Target, immunity protein Imm1 from Cyanophyceae: MFVSKLYTDNWTGNRNEENFIENPNWQQIKTAICELDGNTKTLVSLEVDDESYMMIGGGNAGKYIVTATLDNEVFYSLLYPVDYEIAKSDISAKNNNLSIFYQALINANNNNVNSSNEQKLIVGGQVGNYSDKVCVNLPQCLIAAITFAESGELEPLFSWEEDESLVTV

Starting design, a 77-residue minibinder: MKRLEVLDVFEFTVPKSEIDFDADVEEQVKRIFRQKVRKNYRLHYAFMNRPSDRLNLMEIDEDDDYLYVRVTKVKIL

The site spans target strands bearing Tyr7, Tyr53, Met55 and Phe75, acidic residues including Glu47 and Glu73, the stretch around Asn129, and the tail ending at Val169. All structures and outcomes here are computed, and none has been tested by experiment. Every change is made in the binder, starting from the running best.

## Design 1

Problem: What follows from changing arginine 50 to proline and asparagine 56 to leucine?

Solution: The pair is predicted to stabilize the complex and becomes the running best. Loop residue 50 gives up contacts with target Asp163 and Glu164. Leu56 keeps its strand's backbone hydrogen bond to target Val167 and adds one to Ser165. A stiffer loop or better strand pairing could be responsible.

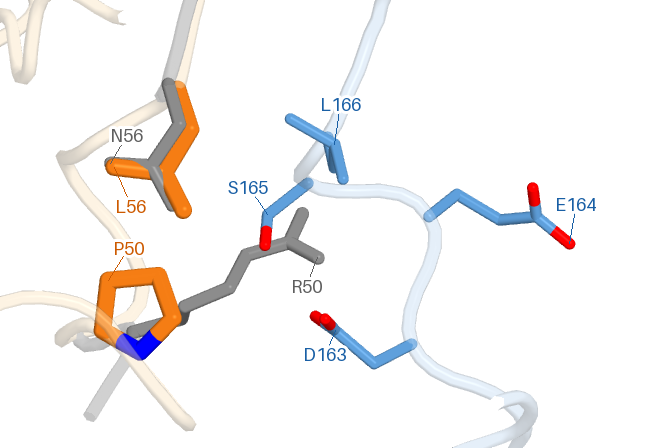
Arginine 50 to proline and asparagine 56 to leucine near target residues 163 to 166, with old side chains gray, new ones orange and target residues blue. Throughout, dashed lines are the polar contacts of just the one model drawn; some don't hold up in repeat predictions, and the text doesn't count them.

## Design 2

Problem: What if glutamate 27 and arginine 31 both change to lysine?

Solution: Predicted stability is about the same, so neither is kept. On the first helix, Lys31 reproduces arginine's salt bridge to target Glu73, which Lys27 only grazes. Either positive side chain seems to serve at 31.

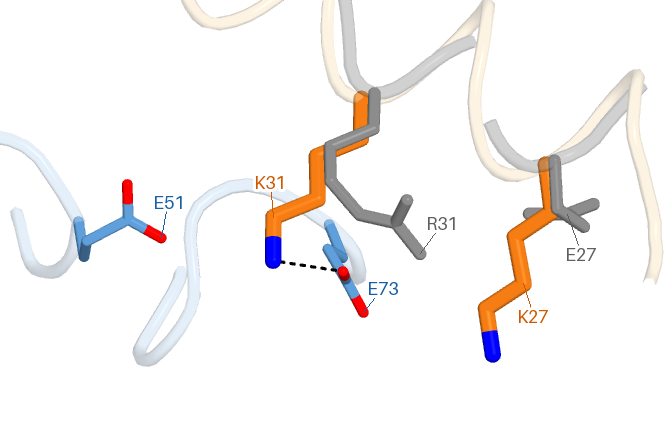
Glutamate 27 and arginine 31 to lysine, with target Glu51 and Glu73.

## Design 3

Problem: How does arginine 31 to lysine fare with methionine 48 to tyrosine?

Solution: The modelled complex is about as stable, and the running best stays. Methionine touches target Phe75, while the larger tyrosine also reaches Tyr53, Met55 and Thr67. It hydrogen-bonds to Thr67 as binder Asn49 loses that bond, perhaps an even trade.

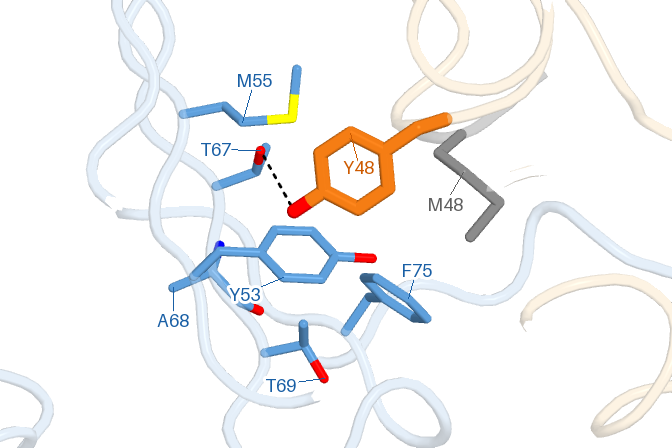
Methionine 48 to tyrosine among target Tyr53, Met55, Thr67 and Phe75.

## Design 4

Problem: What does aspartate 53 to glutamate do?

Solution: It leaves predicted stability essentially unchanged and is not adopted. The longer loop side chain rests against target Asn129 instead of hydrogen-bonding to it, suggesting that this bond matters little.

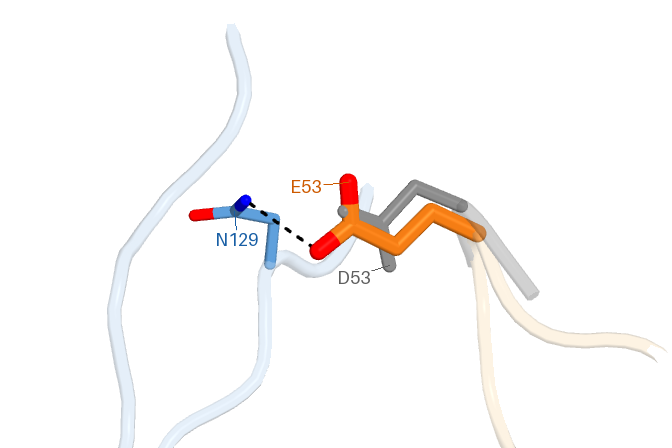
Aspartate 53 to glutamate beside target Asn129.

## Design 5

Problem: What happens when valine 71 changes to leucine?

Solution: This is predicted to destabilize the complex greatly and is dropped. Both residues only brush target Leu166, so the contacts offer no explanation. Valine favors strands and may better support the binder's third strand.

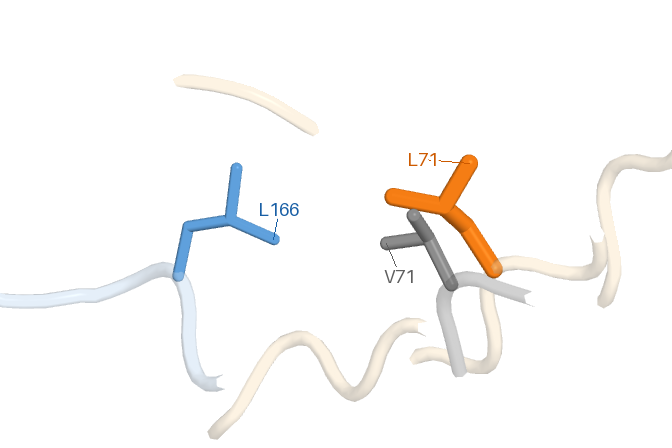
Valine 71 to leucine near target Leu166.

## Design 6

Problem: What if alanine 46 to arginine accompanies glutamate 27 to lysine and arginine 31 to lysine?

Solution: Together they are predicted to stabilize the complex, and all three carry forward. The lysines alone were neutral in design 2, which points to Arg46 on the second helix, alone or in combination. The contacts do not show why: like alanine, it hardly reaches target Gln126, and Lys31 loses the salt bridge to target Glu73.

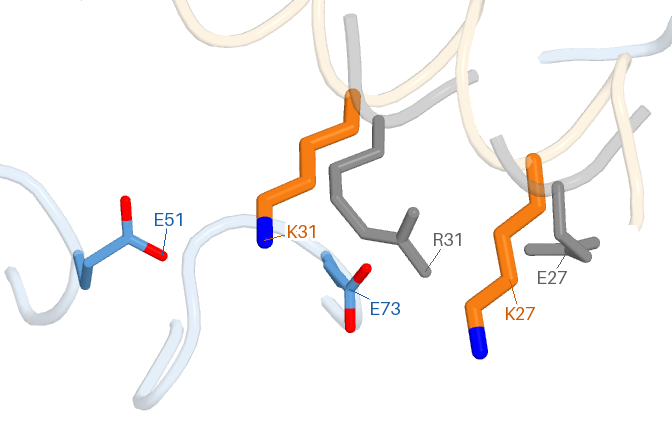
Glutamate 27 and arginine 31 to lysine, near target Glu51 and Glu73.

## Design 7

Problem: What comes of arginine 38 to proline, proline 51 to serine and leucine 55 to tyrosine?

Solution: The set is predicted to destabilize the complex severely and is discarded. The binder sits differently, with position 38 no longer touching target Glu47 or Tyr53, and 55 leaving Ser165. Residue 51 trades target Gly128 and Tyr130 for a hydrogen bond to Glu118. Proline may disrupt the first helix, though no change is isolated.

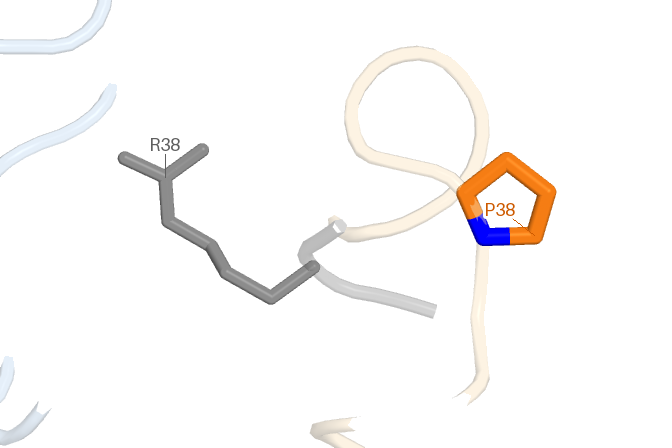
Arginine 38 to proline, with the old binder overlaid on the new pose.

## Design 8

Problem: How do arginine 38 to phenylalanine and serine 52 to tryptophan fare?

Solution: A large destabilization is predicted, so the running best stands. Phe38 still touches target Glu47 and Tyr53 but cannot form a salt bridge. In the loop, Trp52 loses serine's hydrogen bond to the backbone of target Ser131. Either polar loss could matter.

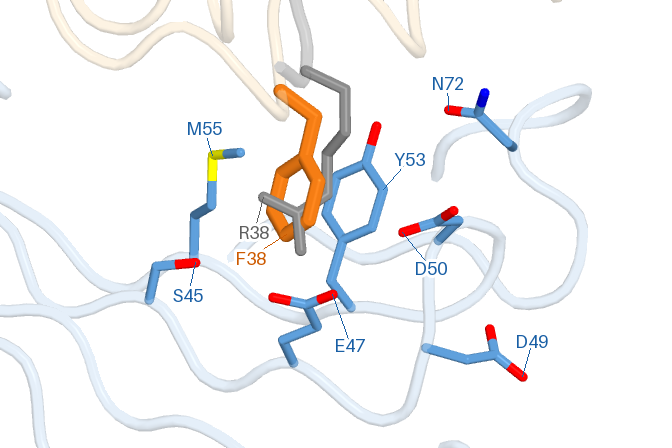
Arginine 38 to phenylalanine near target Glu47, Asp50, Tyr53 and Met55.

## Design 9

Problem: What if histidine 44 and methionine 58 both change to arginine?

Solution: They are predicted to destabilize the complex sharply, and neither stays. On the second helix, residue 44 leaves target Met55 for polar bonds with Ser45 and Glu47. Arg58 keeps its strand pairing and hydrogen-bonds to target Thr168. These bonds may not repay the cost of taking charged groups out of water.

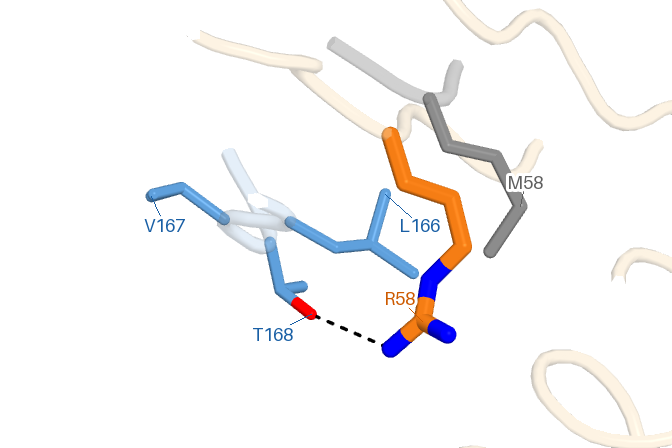
Methionine 58 to arginine beside target Leu166, Val167 and Thr168.

## Design 10

Problem: What follows from arginine 38 to histidine and serine 52 to glutamate?

Solution: Again the running best stays, as the pair is predicted to destabilize the complex greatly. His38 offers target Glu47 a hydrogen bond in place of a salt bridge. Glu52 loses the bond to target Ser131 and approaches Glu118, whose like charge probably repels it.

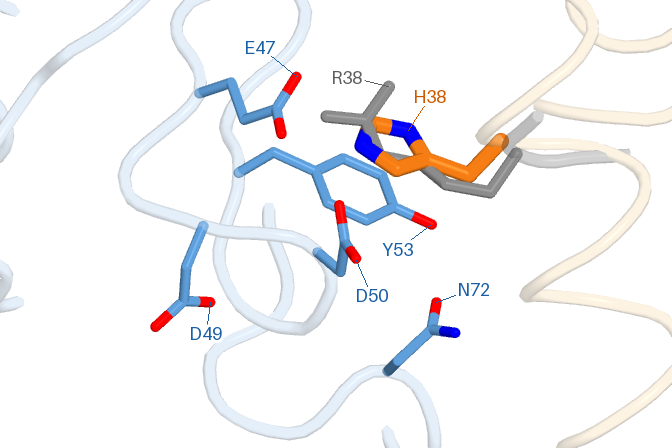
Arginine 38 to histidine near target Glu47, Asp50 and Tyr53.

## Design 11

Problem: What do leucine 57 to valine and methionine 58 to leucine do?

Solution: These second-strand changes are predicted to destabilize the complex and are set aside. Packing against target Thr168 and Val169 persists, as does the backbone pairing, so the contacts leave the loss unexplained.

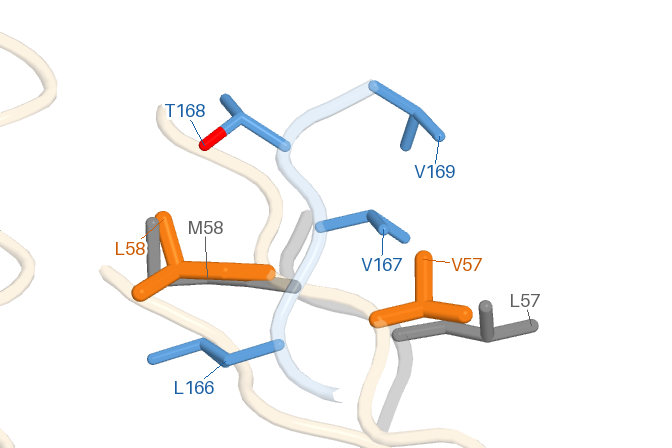
Leucine 57 to valine and methionine 58 to leucine along target residues 166 to 169.

## Design 12

Problem: What happens with tyrosine 41 to arginine, arginine 42 to proline and asparagine 49 to isoleucine?

Solution: The trio is predicted to stabilize the complex and becomes the running best. On the second helix, residue 41 lets go of target Tyr7, Phe20 and Glu47, while Pro42 grazes Glu18. Loop residue 49 loses its hydrogen bond to target Thr67 and lies against Met55 and Val123. Isoleucine plausibly suits this nonpolar patch, but credit cannot be assigned.

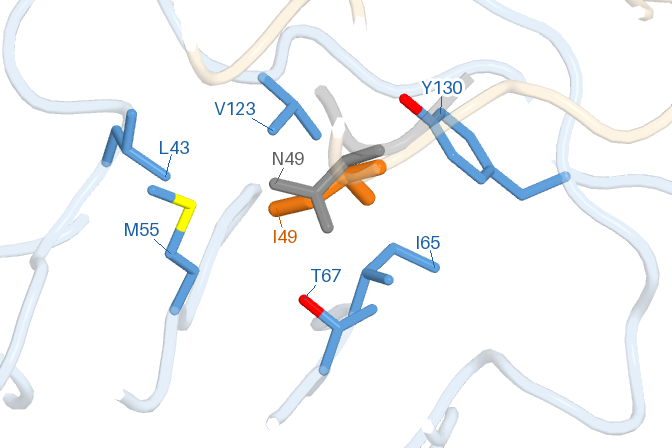
Asparagine 49 to isoleucine among target Met55, Thr67, Val123 and Tyr130.

## Design 13

Problem: How does arginine 54 to histidine fare?

Solution: It is predicted to stabilize the complex greatly and carries forward. Arginine hydrogen-bonds to the backbone of target Val127, whereas histidine makes no lasting contact from the second strand. The benefit may be indirect, since binder Lys31 and Arg34 gain hydrogen bonds to target Asp71 and Asn72.

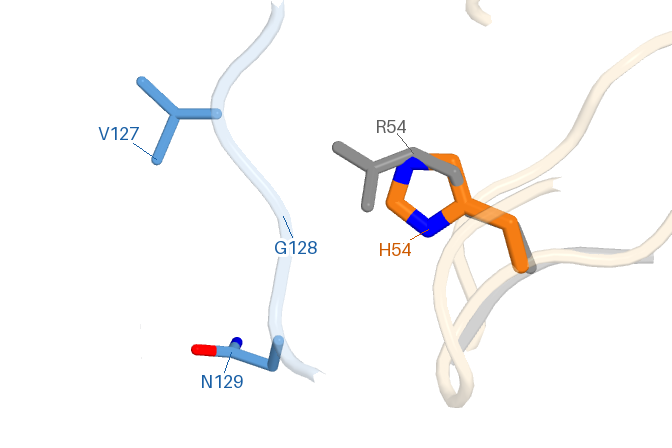
Arginine 54 to histidine near target Val127, Gly128 and Asn129.

## Design 14

Problem: What comes of lysine 27 to tryptophan, arginine 34 to valine and serine 52 to valine?

Solution: They are predicted to destabilize the complex severely and are dropped. In the running best, Lys27 forms a salt bridge with target Glu73, Arg34 meets Asn72 and Phe75, and Ser52 bonds to Asn129 and Ser131. The variant cannot be placed reliably, so its contacts are unknown.

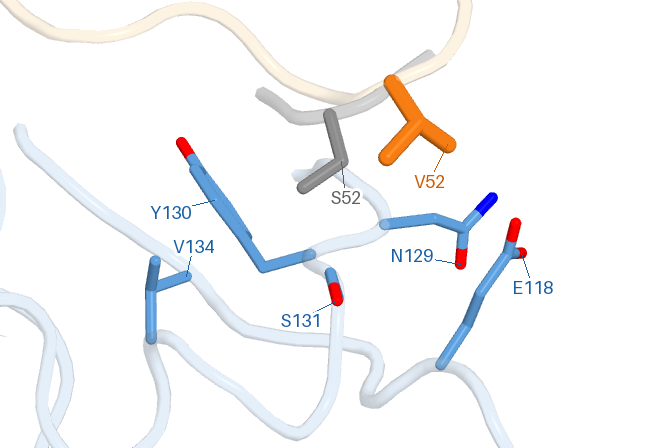
Serine 52 to valine near target Glu118, Asn129, Tyr130 and Ser131.

## Design 15

Problem: What if arginine 34 changes to threonine and glutamine 35 to tyrosine?

Solution: The prediction is a large destabilization, and neither is kept. Thr34 still reaches target Asn72 and Phe75, and residue 35 remains peripheral. Binder Lys31 loses contacts with target Asp71 and Glu73, so the first helix may sit less well against this acidic loop.

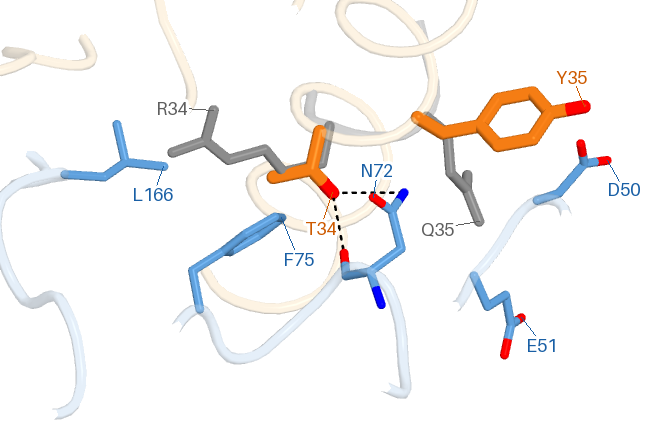
Arginine 34 to threonine and glutamine 35 to tyrosine near target Asp50, Glu51, Asn72 and Phe75.

## Design 16

Problem: What does phenylalanine 33 to tyrosine do?

Solution: One added hydroxyl is predicted to destabilize the complex greatly, so phenylalanine stays. Both rings touch target Leu166, but binder Lys31 and Arg34 lose their bonds to target Asp71 and Asn72. The hydroxyl may fit poorly in nonpolar surroundings and shift the first helix.

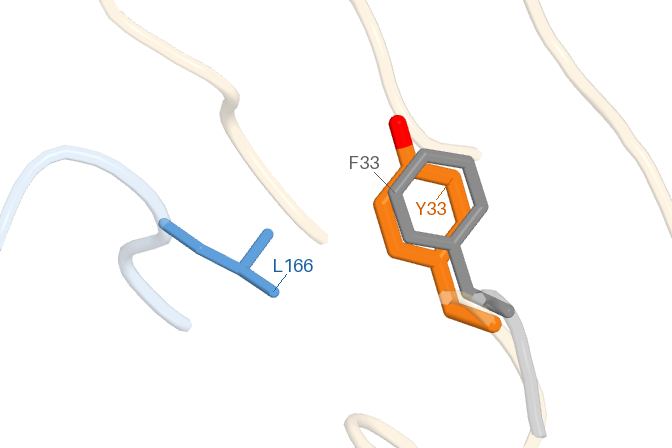
Phenylalanine 33 to tyrosine beside target Leu166.

## What the target wants

The best overall is design 13, predicted to form a far more stable complex than the starting design: MKRLEVLDVFEFTVPKSEIDFDADVEKQVKKIFRQKVRKNRPLHYRFMIPPSDHLLLMEIDEDDDYLYVRVTKVKIL

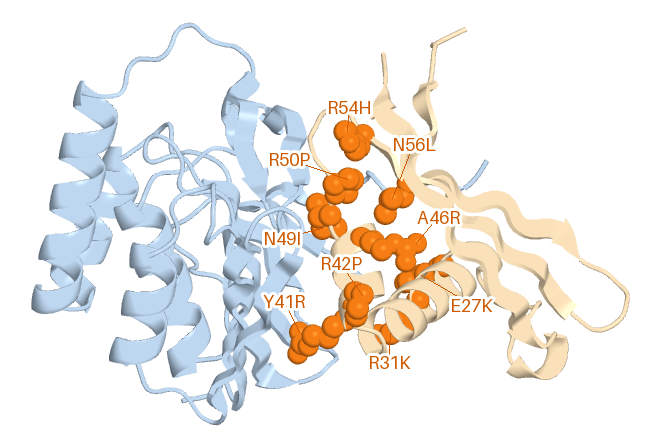
The final complex, target pale blue and binder pale orange, with side chains that differ from the start as orange spheres.

The predictions favor a binder strand, with Leu56, Leu57 and Met58, that pairs with the target's tail, and Phe33 against target Leu166. They favor positive side chains at binder 27, 31 and 38 facing target Glu73, Glu51, Glu47 and Asp50, with Arg34 beside target Asn72. Binder Tyr45, Met48 and Ile49 supply nonpolar packing, while Pro51 and a small, polar Ser52 fit the stretch around target Asn129. Histidine is preferred to arginine at binder 54.

The clearest things to avoid in these models are binder Tyr33 and Leu71. Replacing binder Arg34, Arg38, Ser52 or Met58 also always lowers predicted stability, though each is tested only alongside other changes.